The target is a hemerythrin domain-containing protein from Streptomycetaceae.

Target sequence: MPASSPIDLIDTLTEQHERIRELLAEVESTDDAARQDALDELGDLLVLHETGEGYLTAPDAGSSSAEAADLARRLTALDAAGPDFAAGFARFAADVRAHAEREEREEFPAARAAHSPDELHEMGNRLLKAERGTLSG

Starting binder: SADELFAELERLREIIEESKFSPDFKEILKLHIKRIMKVVQKVKKRGESVENPAEQIDDFIDVVVYFIEKADGGAGAAKARALRALKASRR

Modelled complex:
Amino acid sequence: MPASSPIDLIDTLTEQHERIRELLAEVESTDDAARQDALDELGDLLVLHETGEGYLTAPDAGSSSAEAADLARRLTALDAAGPDFAAGFARFAADVRAHAEREEREEFPAARAAHSPDELHEMGNRLLKAERGTLSG
Amino acid sequence: SADELFAELERLREIIEESKFSPDFKEILKLHIKRIMKVVQKVKKRGESVENPAEQIDDFIDVVVYFIEKADGGAGAAKARALRALKASRR
């Protein structure tokens, strides 16, 4: 499917992981105004990403919602100007990377086995529209 | 208007609070609302923007409707109708 091939939910979540990793690295390597821009984008993307994970985990079953909410709270609580930011962010970033790696190895393949292609496409389309509205410039 | 969009976001938050979603998933969705509220405030202050908060609200409502219909069972139909009506009120 050339120009209009459907991007499904798993494709979208995986691309978000790649962008999240880029933003984590950018925050770790920067300590000026560019760091705050990366932190703002990371926060927006993380919340959008965690909302999208709800398609896979059923909103009422929610143990992966607990980990996602914890990561979102921890990012919000970090003080970019504070003396403990570098250490706090490093631990946060390690936990985000581990969460993403586990999803890519285990949860995403299981989700492709558990959902029809049409379901994943519809979920992905909704999330991608929300992402473009949130992150577009 | 910005006041209309804030009111829509508050009603959306209320529907989420009354849902059968887990407390943690409610928190994730409320953080999403908070991010859209920041966009509305930015557009209100500047009078112009490359961002479109009304479209962001509409897209997020579609996401929440999906979750409500999956999770809230029979009670979900009324909530989904309320969300669709909220979205339609600006058209």

All structures and binding effects here come from computation, not experiment.

## F67H

Binder F67, in helix 3, rests against target G54, Y55 and P59. If F67H is applied to the starting binder, the first parent, predicted binding drops sharply. No reliable complex emerges, so the cause is uncertain, but the smaller, more polar ring may suit this patch poorly.

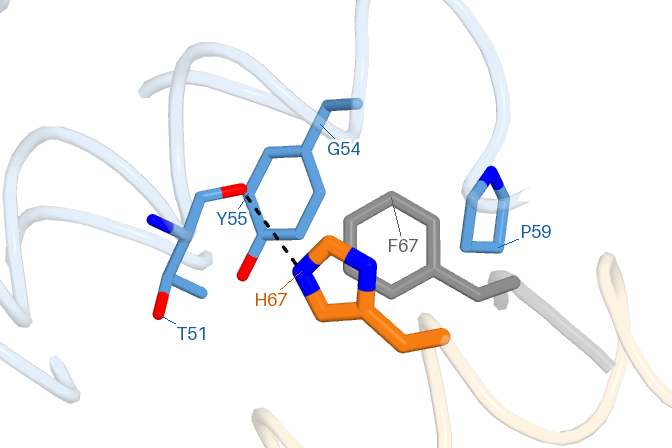
F67H, with the old side chain in gray, the new one in orange, and target T51, G54, Y55 and P59 in blue. In every panel, a dashed line is a polar contact in that particular model; the description keeps to bonds found in a majority of the models.

## E27P

Binder E27, in helix 2, forms a salt bridge with target R73. Relative to the parent, E27P greatly weakens the predicted association. The binder cannot be placed with confidence. Proline removes the charge and probably distorts the helix.

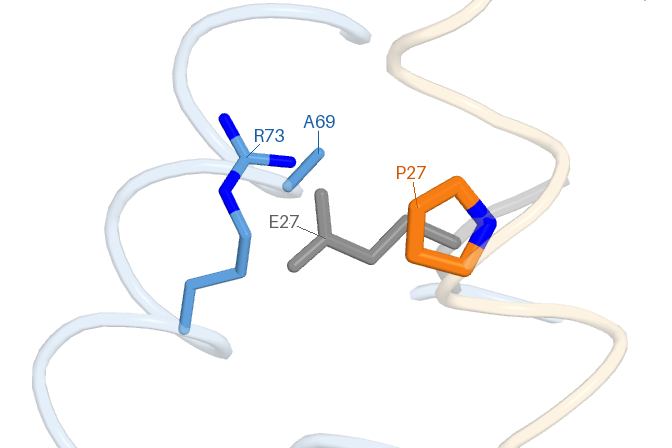
E27P beside target A69 and R73.

## Q56T

Binder Q56, in helix 3, hydrogen-bonds to the backbone of target G133. Q56T is predicted to be affinity-neutral and is not kept. Threonine only grazes target G133 and T134, suggesting that the bond contributes little.

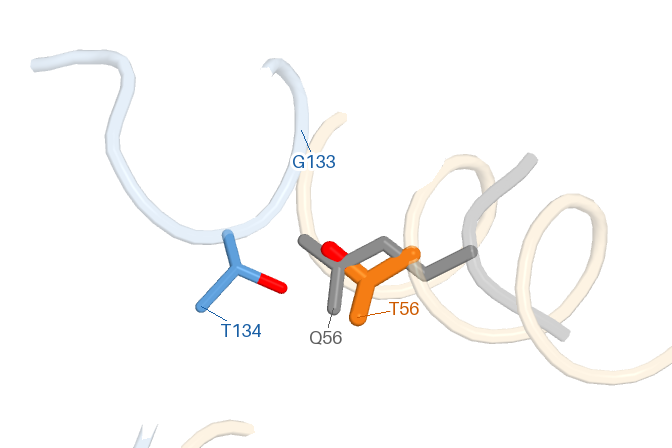
Q56T beside target G133 and T134.

## F25T+D62Y

Binder F25, in helix 2, lies against target G54 and P59, while D62, in helix 3, brushes target R126 and K129. With F25T+D62Y, computed binding falls steeply. No dependable pose is found. Losing the phenyl ring may matter, but the two effects cannot be separated.

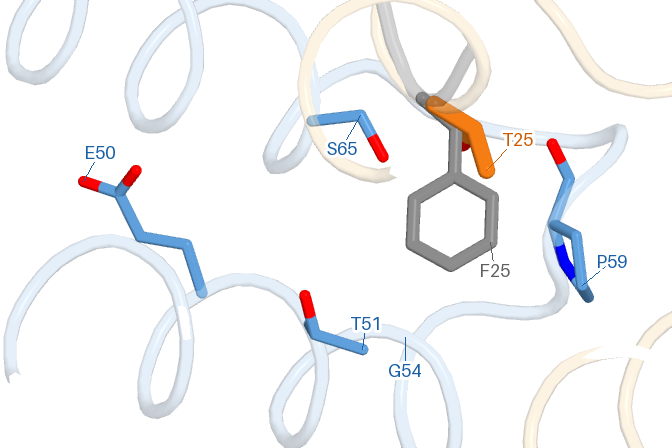
F25T overlaid on the parent's pose, with target E50, T51, G54, P59 and S65.

## Y66V

Binder Y66, in helix 3, packs against target Y55 and M123. Y66V leaves the predicted association far weaker than the parent's. The variant has no convincing pose, perhaps because valine is too short to reach those partners.

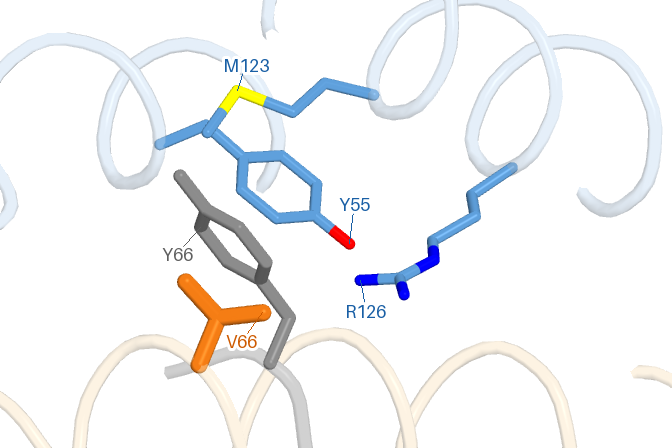
Y66V near target Y55, M123 and R126.

## H32Y+N52R

Binder H32, in helix 2, touches target V47 and hydrogen-bonds to T51. Binder N52, in helix 3, has no stable contact. H32Y+N52R is predicted to be strongly affinity-enhancing and becomes the parent. Y32 spreads across target D44, V47 and L48 and hydrogen-bonds to T134, which R52 only skims. The larger ring plausibly fills the site better, though neither change is tested alone.

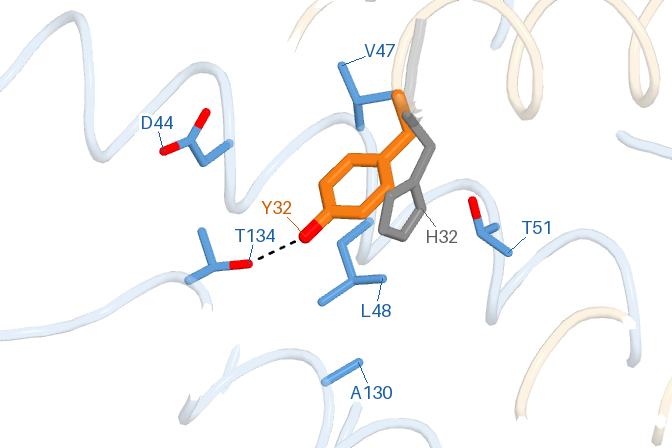
H32Y among target D44, V47, L48, T51 and T134.

## R35I

Binder R35, in helix 2, forms a salt bridge with target D44 and hydrogen-bonds to the backbone of D40 and G43. If R35I is applied, modelled binding goes down. Isoleucine still touches target D44 and V47, so the lost polar interactions are the likely cost.

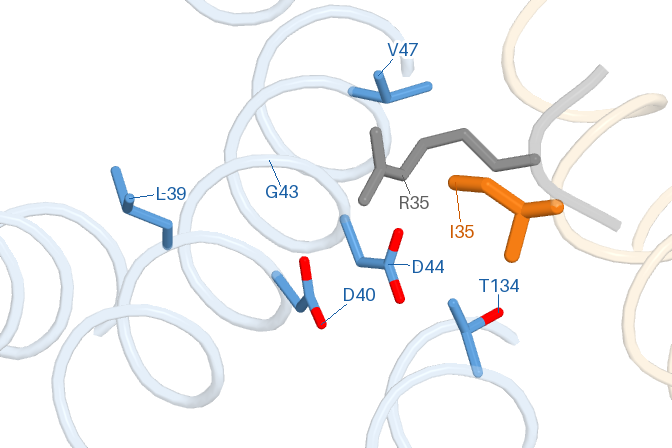
R35I near target D40, G43, D44 and V47.

## D62E+A71G

In binder helix 3, D62 has a backbone hydrogen bond with target R126, and A71 touches target A61. Relative to the parent, D62E+A71G weakens the predicted association. E62 adds a salt bridge to R126, while G71 loses contact. Glycine's lost packing and low helix propensity may outweigh the bridge, but either change could be responsible.

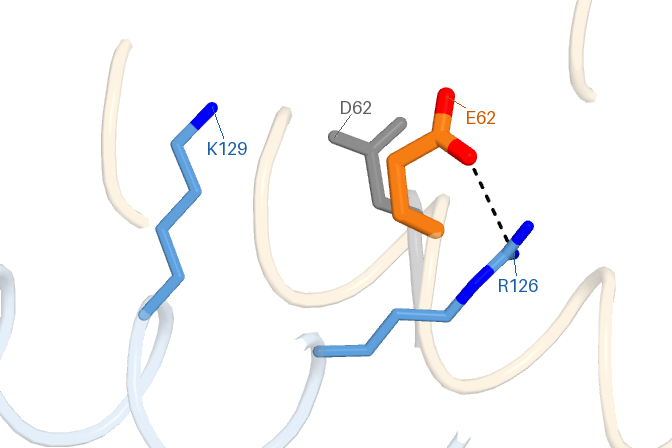
D62E beside target R126 and K129.

## V39K

Binder V39, in helix 2, makes no lasting target contact. V39K is computed to enhance affinity and is carried forward. The lysine forms a salt bridge with target D44, so added charge complementarity probably explains the gain.

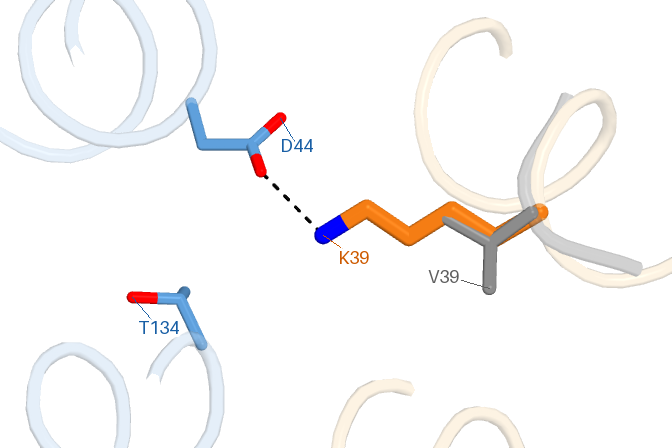
V39K with target D44 and T134.

## K39D+R52F

Binder K39 pairs with target D44, and R52 now hydrogen-bonds to target S136. If K39D+R52F is applied, predicted binding goes down sharply. D39 makes no stable contact, and F52 lies against target G133, S136 and G137 without the hydrogen bond. Both lost polar links may contribute, as may repulsion between D39 and target D44.

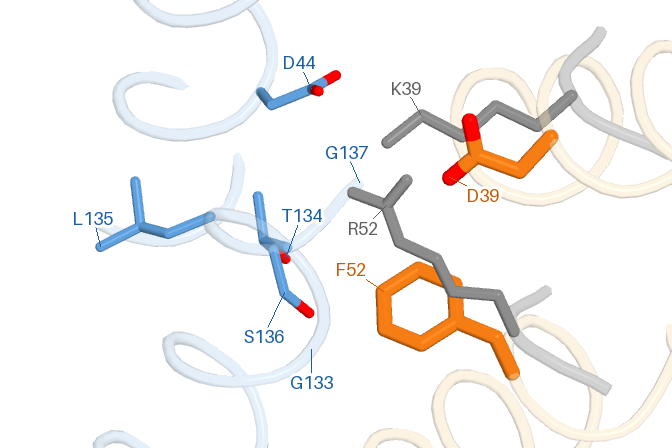
K39D+R52F with target D44, G133, S136 and G137.

## I28H+Y66H

Binder I28, in helix 2, sits against target E50, A68 and A69, while Y66 covers target Y55, E122, M123 and R126. Compared with the parent, I28H+Y66H greatly weakens the modelled association. H28 hydrogen-bonds to target V47, E50 and T51, and H66 to target Y55. However, H28 leaves both alanines, and binder D24 loses its packing on target S65, A66 and A69. The new bonds apparently cannot repay the lost packing and the cost of burying polar groups.

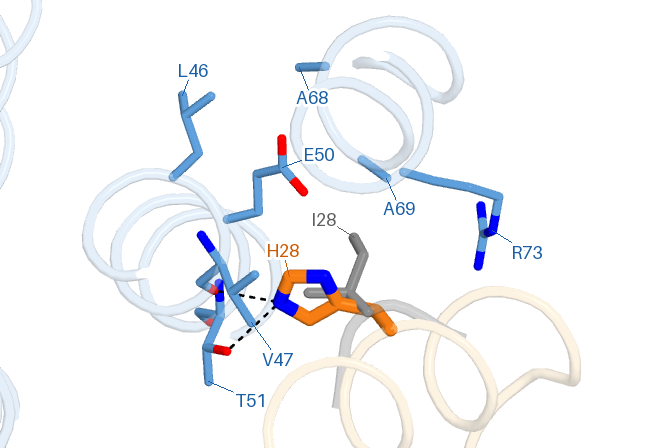
I28H among target V47, E50, T51, A68 and A69.

## E27K+I28T

Binder E27 pairs with target R73, and neighboring I28 contacts target E50, A68 and A69. E27K+I28T is expected to reduce affinity. K27 has no steady partner, and T28 retains only target E50. The broken salt bridge and reduced nonpolar contact are both plausible causes.

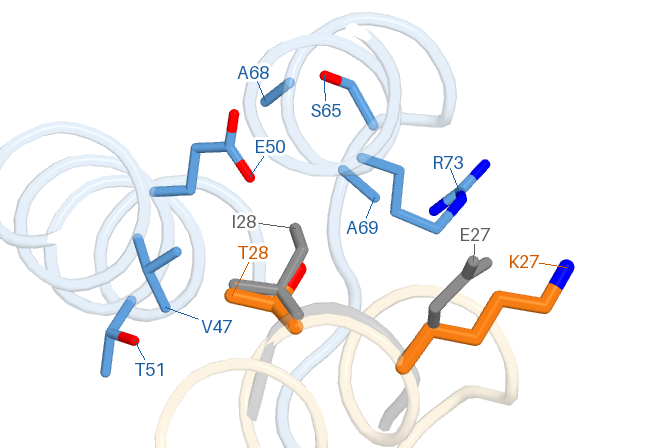
E27K+I28T near target E50, A68, A69 and R73.

## V63M

Binder V63, in helix 3, touches target R126. With V63M, predicted binding goes up, and this variant becomes the parent. Methionine reaches target T51, Y55 and A130, suggesting that its longer, flexible side chain fills space that valine leaves open.

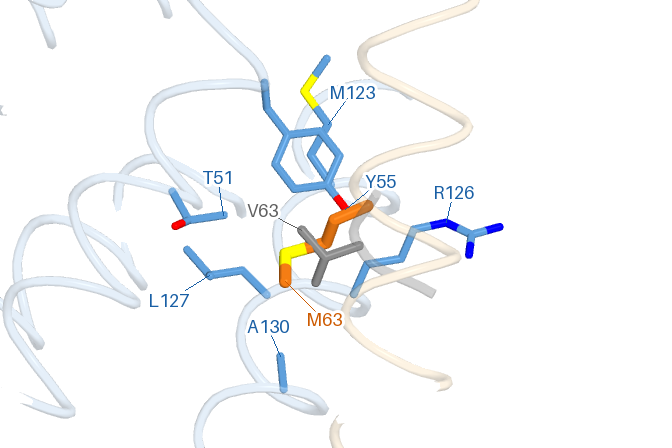
V63M among target T51, Y55, R126 and A130.

## R35K

Binder R35 pairs with target D44, packs against G43 and V47, and hydrogen-bonds to the D40 backbone. Relative to the parent, R35K leaves the predicted association about the same, and arginine stays. Lysine preserves the packing and salt bridge, although the backbone bond and binder K39's bridge to D44 disappear. A long, positive side chain seems to be the main need at position 35.

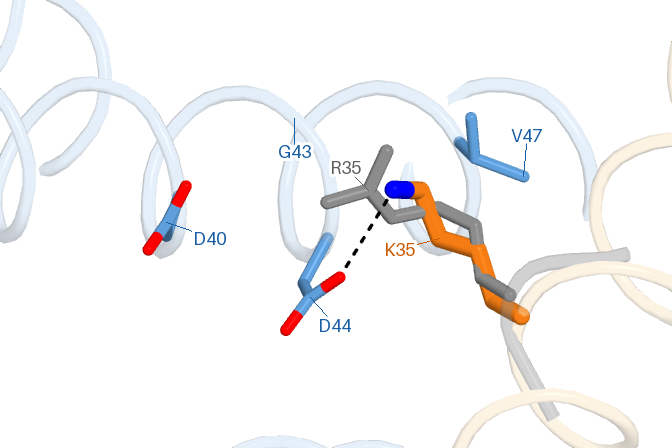
R35K beside target D40, G43, D44 and V47.

## F67D

Binder F67 now rests on target T51, G54, Y55 and A58. F67D is predicted to be affinity-reducing. Aspartate keeps only Y55, and binder M63 loses its own contact with that residue. As with histidine, a smaller polar group appears to be a poor substitute for the phenyl ring.

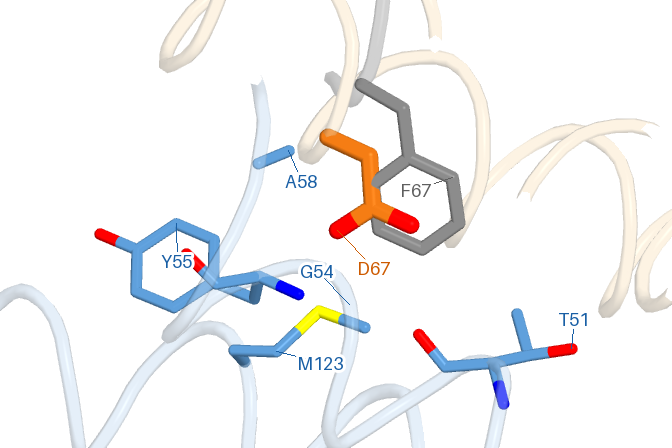
F67D near target T51, G54, Y55 and A58.

## R35I+I36L

In binder helix 2, R35 engages target D40, G43, D44 and V47, while I36 has no persistent contact. If R35I+I36L is applied, computed binding goes down. I35 touches D44 and V47 without polar bonds, and L36 finds no partner. This echoes R35I alone, again pointing to the missing charge.

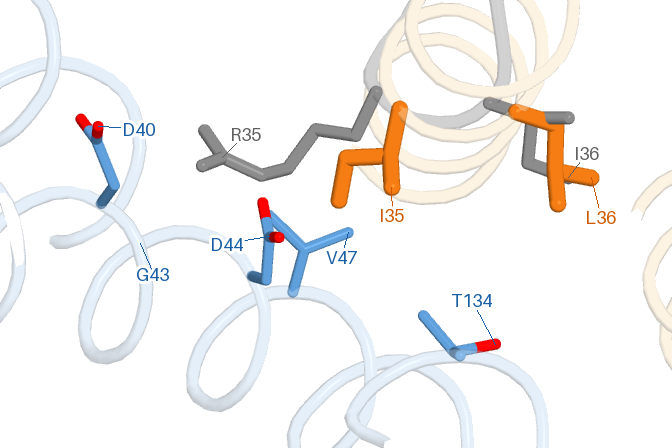
R35I+I36L with target D40, G43, D44 and V47.

## I28M+L29F

In binder helix 2, I28 fits against target E50, T51, A68 and A69, while L29 just reaches T51. Relative to the parent, I28M+L29F greatly weakens the predicted association. M28 keeps only E50, and F29 packs against T51. Binder F21, S22 and F25 gain contacts with target P59, while Y66 and F67 lose target M123 and A58, respectively. Together, the new shapes may shift how the binder sits.

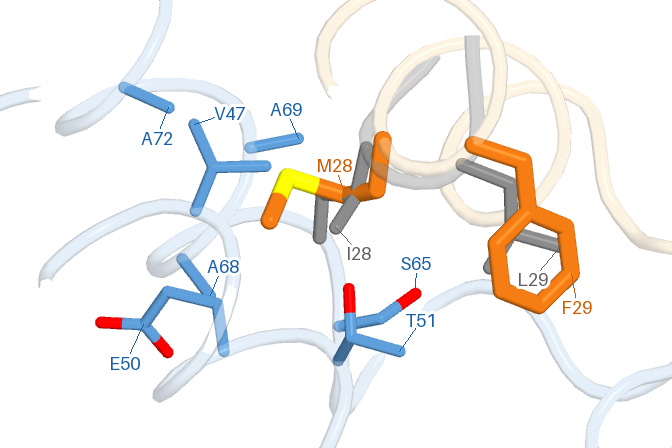
I28M+L29F among target E50, T51, A68 and A69.

## The resulting design

The best design is H32Y+V39K+N52R+V63M. Its interface is confidently modelled, and its predicted binding is far better than that of the starting binder.

Final sequence: SADELFAELERLREIIEESKFSPDFKEILKLYIKRIMKKVQKVKKRGESVERPAEQIDDFIDMVVYFIEKADGGAGAAKARALRALKASRR

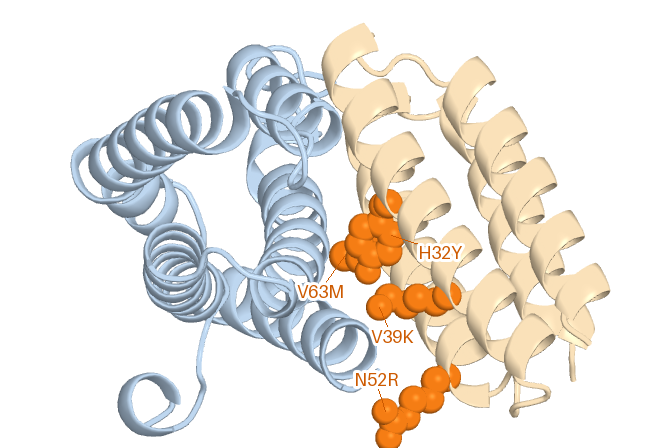
The final complex, with the target in pale blue, the binder in pale orange, and side chains that differ from the start as orange spheres.

## What the target wants

The predictions favor a closely fitted, largely nonpolar face on binder helices 2 and 3. Branched I28 meets target A68 and A69, aromatic Y32 covers target V47 and L48, and flexible M63 joins aromatic Y66 and F67 around target Y55. The evidence for positions 28 and 32 comes only from paired changes, as does that for keeping F25 and R52.

Around this face, the predictions favor complementary charges: arginine or lysine at binder position 35 and lysine at 39 toward target D44, and probably glutamate at 27 toward target R73. Binder position 56 tolerates threonine.

They disfavor proline within helix 2, removing or reversing those charges, and putting smaller or more polar residues at the packing positions. Extra hydrogen bonds or salt bridges give no net predicted gain in the variants that also give up packing at binder position 28 or 71.